Client: The target is an anti-sigma factor antagonist from Clostridia: MSGELNIKEENLGDSIEVYLDGEVDIYTSQRLKDKLYGIIEKNQLDLRINCRDLSYIDSTGLGIFVGALKKAKQNGKSIYISELKENIKKLFMITGLDKLFIIEE

The starting nanobody, numbered sequentially like the target, is: QVQLVESGGGLVQAGGSLRLSCAASGSISSQNGMGWYRQAPGKQRELVAAISRKGETAYADSVKGRFTISRDNAKNTVYLQMNSLKPGDTAVYYCNLLQVEDYELIIYWGQGTQVTVSS

Predicted starting complex, target first:
Amino acid sequence: MSGELNIKEENLGDSIEVYLDGEVDIYTSQRLKDKLYGIIEKNQLDLRINCRDLSYIDSTGLGIFVGALKKAKQNGKSIYISELKENIKKLFMITGLDKLFIIEE
Amino acid sequence: QVQLVESGGGLVQAGGSLRLSCAASGSISSQNGMGWYRQAPGKQRELVAAISRKGETAYADSVKGRFTISRDNAKNTVYLQMNSLKPGDTAVYYCNLLQVEDYELIIYWGQGTQVTVSS
């Protein structure tokens, strides 16, 4: 499962929900970047990222999340992140990203 | 710009200990995270441990209880105390520093230090 990431997208009408399943690492980061940035550029809606099945993320992946937020803010929109596993949630808190994203349980 | 210099790697027998250091210099923000990643031959680079300036820590499950991350904020230096080392800990260990400026996550990496644990 190393180097695998499945990304599903669902239009909720007032937001786009994205489900991450797998790992964000050097092998999958470009796919994640292309997908998230494409969604944000195509839609002027809030982005919701469900991380229930996200098993791993490194600092490159965190950077992609931050870059996506920058793009969303250019259109006055926010990014919500839900269902983070405990270790990944700690990484957000350690880097201060919990102050930038809207983190839901 | 930030520069990171690792030291402390080497060869050690299983059950032994090593202490890694990583000194950061340059334009370091007042809010940053530091940490250690490792990469074994043929494997992905993986998180080992991370620490905030306030001392909040995160560890990979595989090292919990054996490794301790700490930092000296005055020296901008992060340490990794590695105890009860196993051959599976053999890897190049990379220090990193993460800081956010204007909605940009800026990631700095060291060049790595080899840790080899013989059985």

Consultant: Every structure and outcome here is computed, and nothing has been measured.

Client: What happens with tryptophan in place of the binder's Ala50, in CDR2, and serine in place of Leu98, in CDR3?

Consultant: This mutant scores below the starting design. Neither settles into a reliable pose, so contacts cannot explain the drop, and neither mutation can be blamed alone.

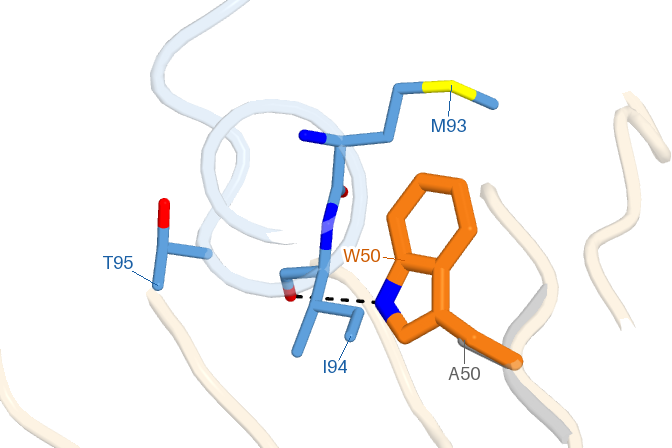
Tryptophan at 50 near target Met93, Ile94 and Thr95, with the old binder overlaid on the new pose (old side chain gray, new orange, target blue). These views use one predicted model apiece and draw its polar contacts as dashes; the description keeps to bonds found in a majority of the models.

Client: And asparagine in place of Leu105, in CDR3?

Consultant: Predicted affinity falls. Losing a hydrophobic side chain may matter, but the placement remains too uncertain to tell.

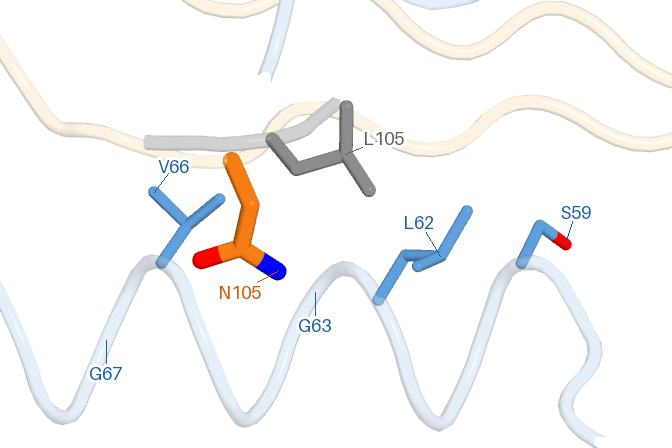
Asparagine at 105 near target Leu62, Gly63 and Val66.

Client: Aspartate in place of Glu56, in CDR2?

Consultant: It is predicted to be tolerated. The shorter side chain keeps the negative charge and grazes target Ile94, but the starting design stays ahead of no clear challenger.

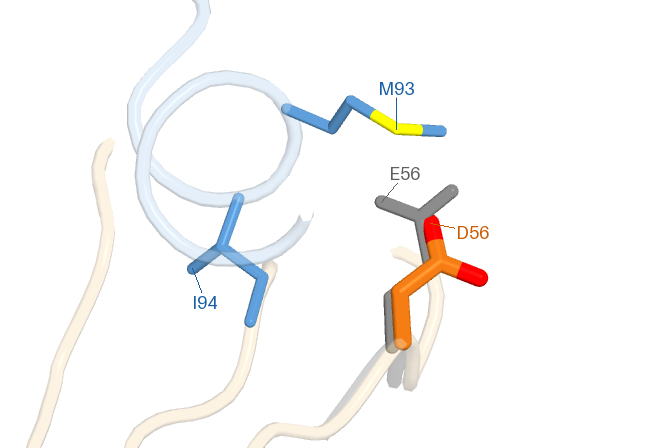
Aspartate at 56 with target Met93 and Ile94.

Client: Leucine in place of Asn32, in CDR1?

Consultant: That is predicted to diminish binding. With no dependable pose before or after, the cause is unclear.

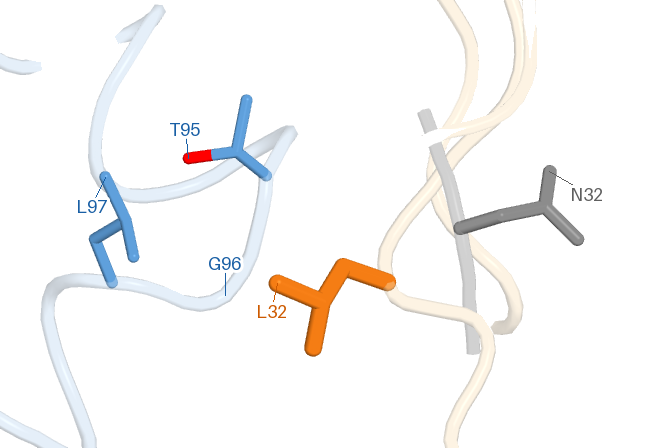
Leucine at 32 near target Thr95, Gly96 and Leu97.

Client: Serine in place of Ala58, in CDR2?

Consultant: The mutant scores level with the starting design. Adding a hydroxyl leaves the pose unresolved, and the starting sequence is kept.

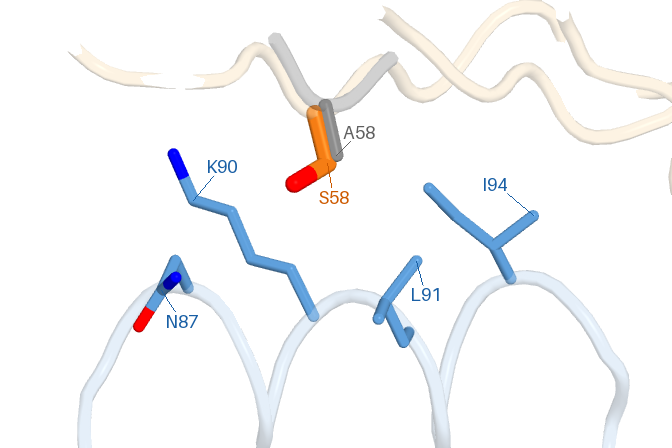
Serine at 58 near target Asn87, Lys90, Leu91 and Ile94.

Client: What about tyrosine in place of Leu98?

Consultant: Predicted affinity rises sharply, making this the best design so far. Where leucine gave no reliable pose, tyrosine rests against target Thr95. Its broad ring and polar tip may suit threonine, which is itself part hydrophobic and part polar.

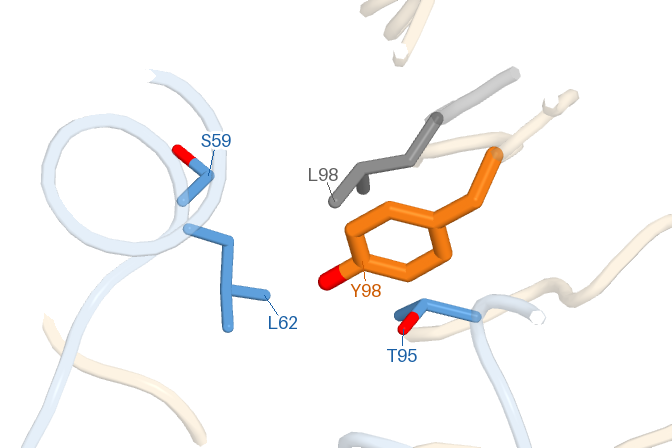
Tyrosine at 98 with target Ser59, Leu62 and Thr95.

Client: Building on that, arginine in place of Glu56?

Consultant: It scores far below the best design so far. Glutamate brushed target Met93 and Ile94, whereas arginine leaves the pose uncertain. Since aspartate was tolerated earlier, the reversed charge or extra length may be responsible.

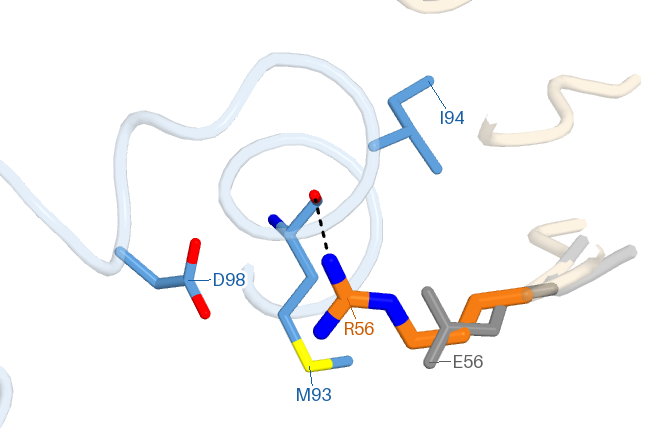
Arginine at 56 near target Met93, Ile94 and Asp98.

Client: Threonine in place of Tyr98, with isoleucine in place of Val100, both in CDR3?

Consultant: The pair is predicted to diminish binding. Threonine only skims target Ser59 and Thr95, while isoleucine keeps valine's contacts with target Gly96 and Leu100 and adds Leu97.

Elsewhere, binder Tyr37 and Asn96 gain hydrogen bonds to target Ser59, and binder Tyr103 shifts from target Leu100 to Lys70. Binder Gln44 loses its packing on target Ile26, as does binder Leu105 on target Leu97. Losing the ring could be the cost, but the mutations are not tested separately.

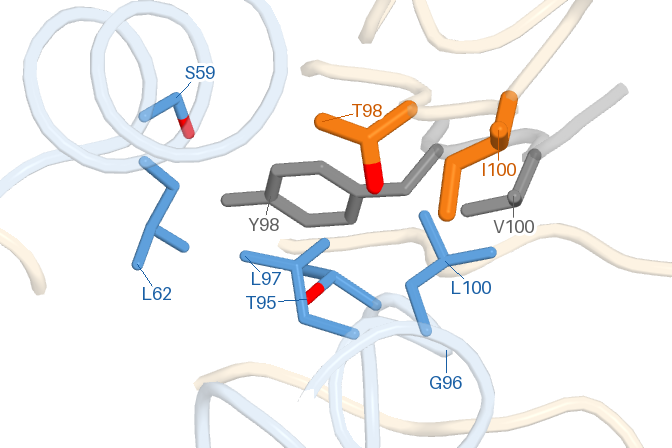
Threonine at 98 and isoleucine at 100 with target Ser59, Thr95, Gly96 and Leu100.

Client: Phenylalanine in place of Tyr98?

Consultant: Predicted affinity falls steeply. The packing on target Thr95 gives way to an uncertain pose. Only the hydroxyl is missing, so it seems to matter alongside the ring, although no hydrogen bond is evident to explain why.

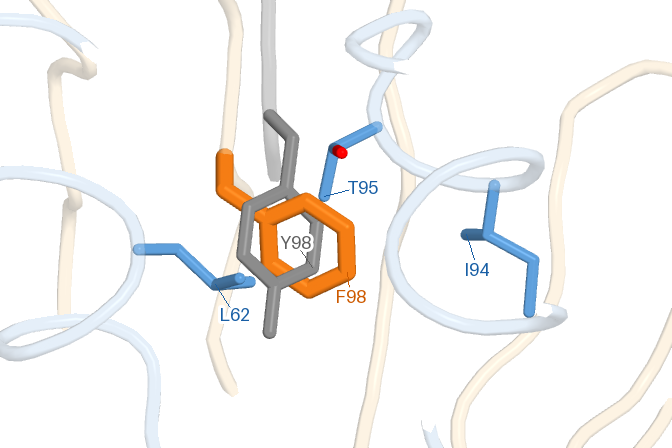
Phenylalanine at 98 near target Leu62, Ile94 and Thr95.

Client: Leucine in place of Tyr103, in CDR3?

Consultant: This is predicted to be advantageous and becomes the best design so far. Tyrosine lay against target Leu69, Lys73 and Leu100, while leucine keeps just Lys73. A smaller hydrophobic group may sit more easily along that helix, but the contacts alone do not explain the gain.

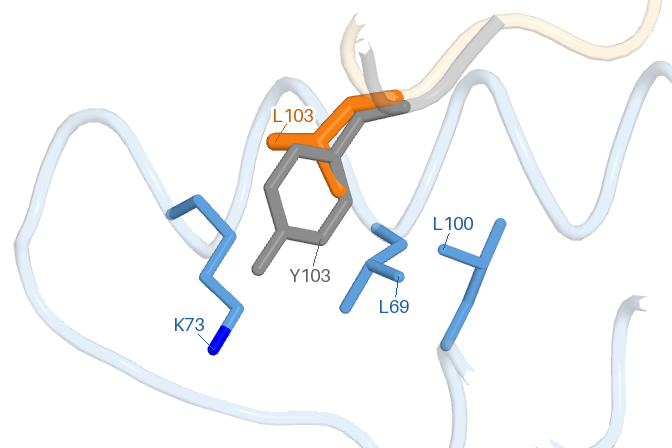
Leucine at 103 with target Leu69, Lys73 and Leu100.

Client: From there, lysine in place of Ala58?

Consultant: It is predicted to be highly damaging. Alanine lightly touched target Asn87, Lys90, Leu91 and Ile94, and with lysine the pose becomes unreliable. A long, positive side chain plausibly crowds this helix and repels its Lys90.

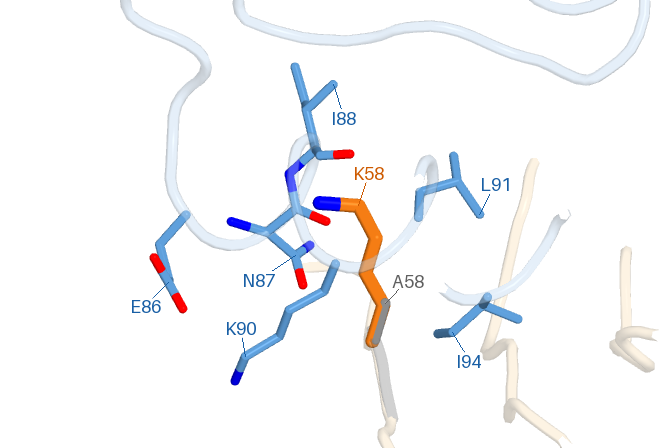
Lysine at 58, overlaid on the earlier design's pose, near target Asn87, Lys90, Leu91 and Ile94.

Client: Phenylalanine in place of Gly33, in CDR1?

Consultant: The mutant scores far below the best design so far. Glycine just reached target Ile94, and phenylalanine leaves no trustworthy pose. There may be no room for a ring, or the loop may need glycine's flexibility.

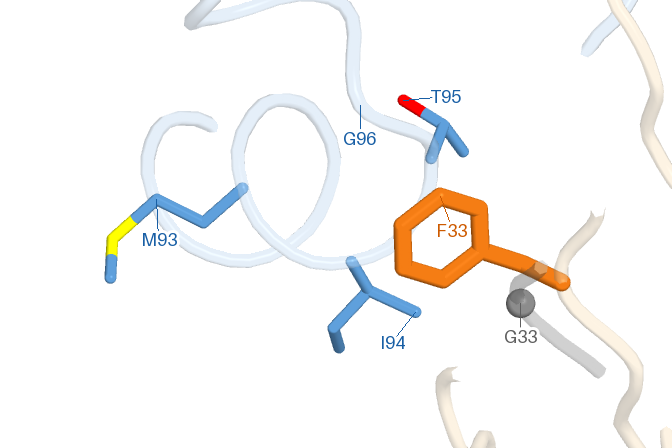
Phenylalanine at 33 near target Met93, Ile94 and Thr95.

Client: Valine in place of Ala58?

Consultant: Predicted affinity holds steady, so alanine stays. Valine turns light touches into firmer packing on target Asn87 and Ile94, but binder Tyr59 loses its backbone hydrogen bond to target Asn87. The gain and loss may cancel.

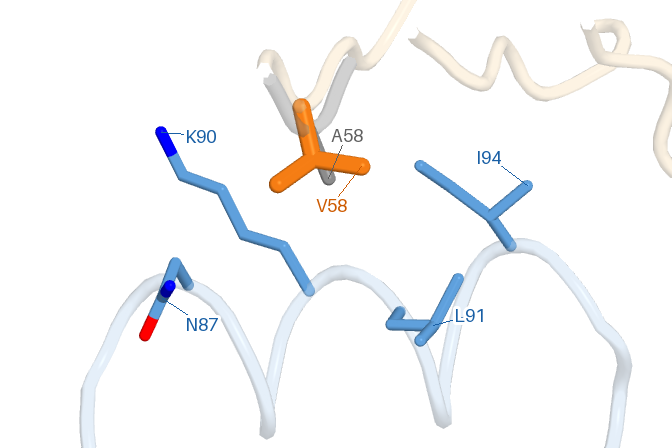
Valine at 58 with target Asn87, Lys90, Leu91 and Ile94.

Client: And phenylalanine in place of Ala58?

Consultant: That is predicted to be damaging. The ring presses on target Asn87 and Leu91 more than alanine did, but binder Leu47 loses its packing against target Tyr56. With serine and valine tolerated and lysine costly, this position appears to have room only for small residues.

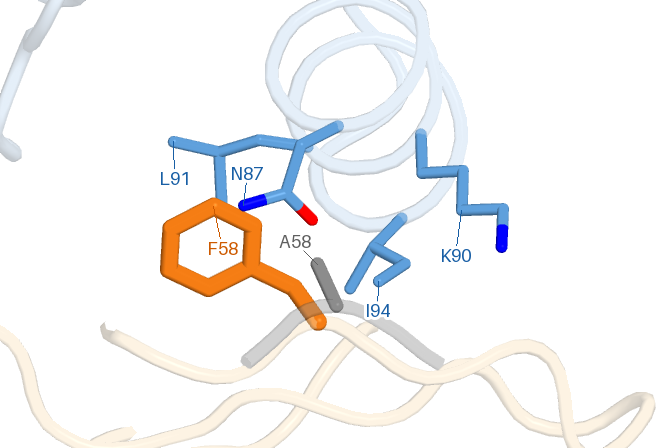
Phenylalanine at 58 with target Asn87, Lys90, Leu91 and Ile94.

Client: Valine in place of Thr57, in CDR2?

Consultant: It scores about the same as the best design so far and is not carried forward. These similarly shaped residues both make only glancing contact with target Lys90 and Ile94, so threonine's hydroxyl seems dispensable.

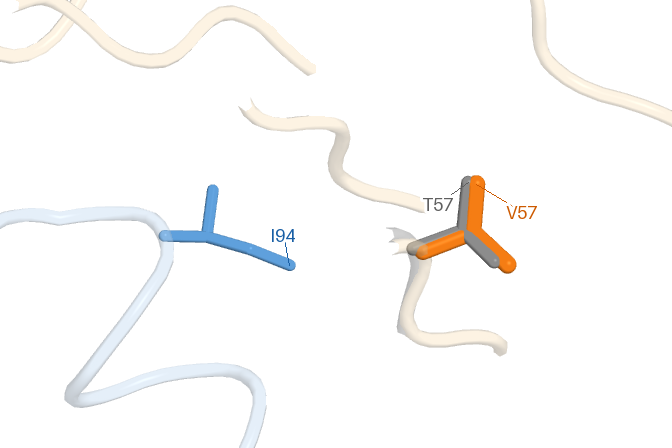
Valine at 57 with target Ile94.

Client: Valine in place of Asn32, with methionine in place of Val100?

Consultant: Together they lower predicted affinity. Position 32 loses its faint touch on target Ile94. Methionine keeps target Leu100 but trades Gly96 for Val66, and binder Leu105 gains target Gly63.

Also gone are binder Gln44's hydrogen bond to the backbone of target Ile26, binder Leu47's packing on target Tyr56, and binder Glu104's salt bridge with target Lys70. Such scattered losses suggest the binder has shifted, and either mutation could be the cause.

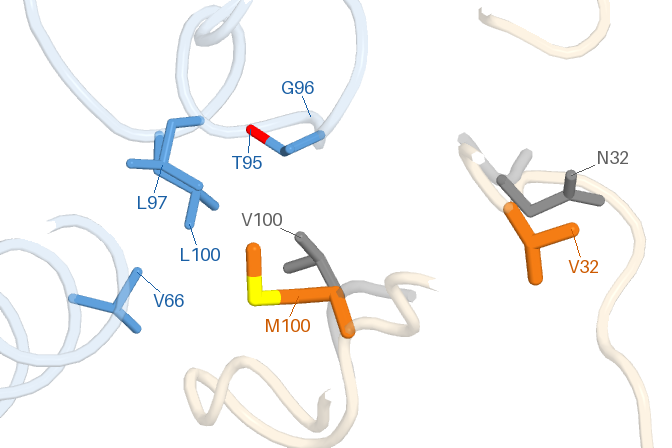
Valine at 32 and methionine at 100 with target Val66, Gly96 and Leu100.

Client: Glycine in place of Ser52, in CDR2, with leucine in place of Val100?

Consultant: This pair is predicted to boost binding and is kept. Glycine only brushes target Ile94, which serine leaned on, and leucine retains valine's contacts with target Gly96 and Leu100. The salt bridge between binder Glu104 and target Lys70 disappears, so it seems inessential. Leucine may fill the space better, or glycine may relax the loop, but neither can be credited alone.

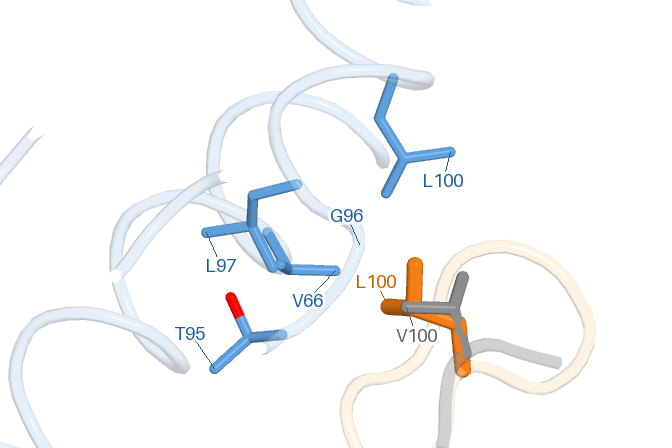
Leucine at 100 with target Val66, Gly96 and Leu100.

Client: Which design comes out best overall?

Consultant: That last mutant, carrying Gly52, Tyr98, Leu100 and Leu103. It scores far above the start and has a confidently predicted interface: QVQLVESGGGLVQAGGSLRLSCAASGSISSQNGMGWYRQAPGKQRELVAAIGRKGETAYADSVKGRFTISRDNAKNTVYLQMNSLKPGDTAVYYCNLYQLEDLELIIYWGQGTQVTVSS

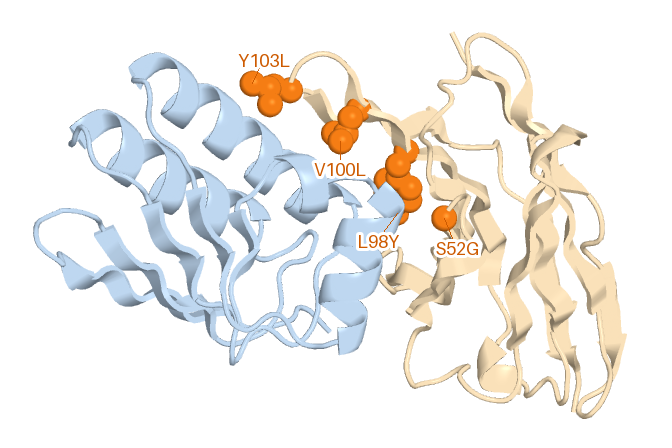
The final complex, with the target pale blue, the binder pale orange and the side chains that differ from the start as orange spheres.

Client: So what does this target want from a binder?

Consultant: The predictions favor a largely hydrophobic CDR3 against the target's helices, above all with tyrosine at binder position 98 on target Thr95. In the final model, binder Leu100 covers target Gly96 and Leu100, and binder Leu103 now meets target Leu100 too. Binder Leu105 lies against target Leu62, Val66 and Leu97, and binder Ile107 against target Ser59.

The framework supplies polar anchors. Binder Tyr37 packs against target Asp58 and hydrogen-bonds to the backbone of target Ser59. Binder Gln44 hydrogen-bonds to target Asp25 and the backbone of Ile26, and binder Leu47 holds target Tyr56 through packing and a backbone hydrogen bond. From the other loops, binder Gln31 hydrogen-bonds to target Lys99, and the backbone of binder Tyr59 to target Asn87, while binder Ala50 and Glu56 rest on target Ile94.

Around that isoleucine, the predictions favor small binder residues at 33 and 58 and an acidic one at 56. They argue against bulky rings at 33 and 58, arginine at 56, lysine at 58, asparagine at 105, and removing the hydroxyl from Tyr98.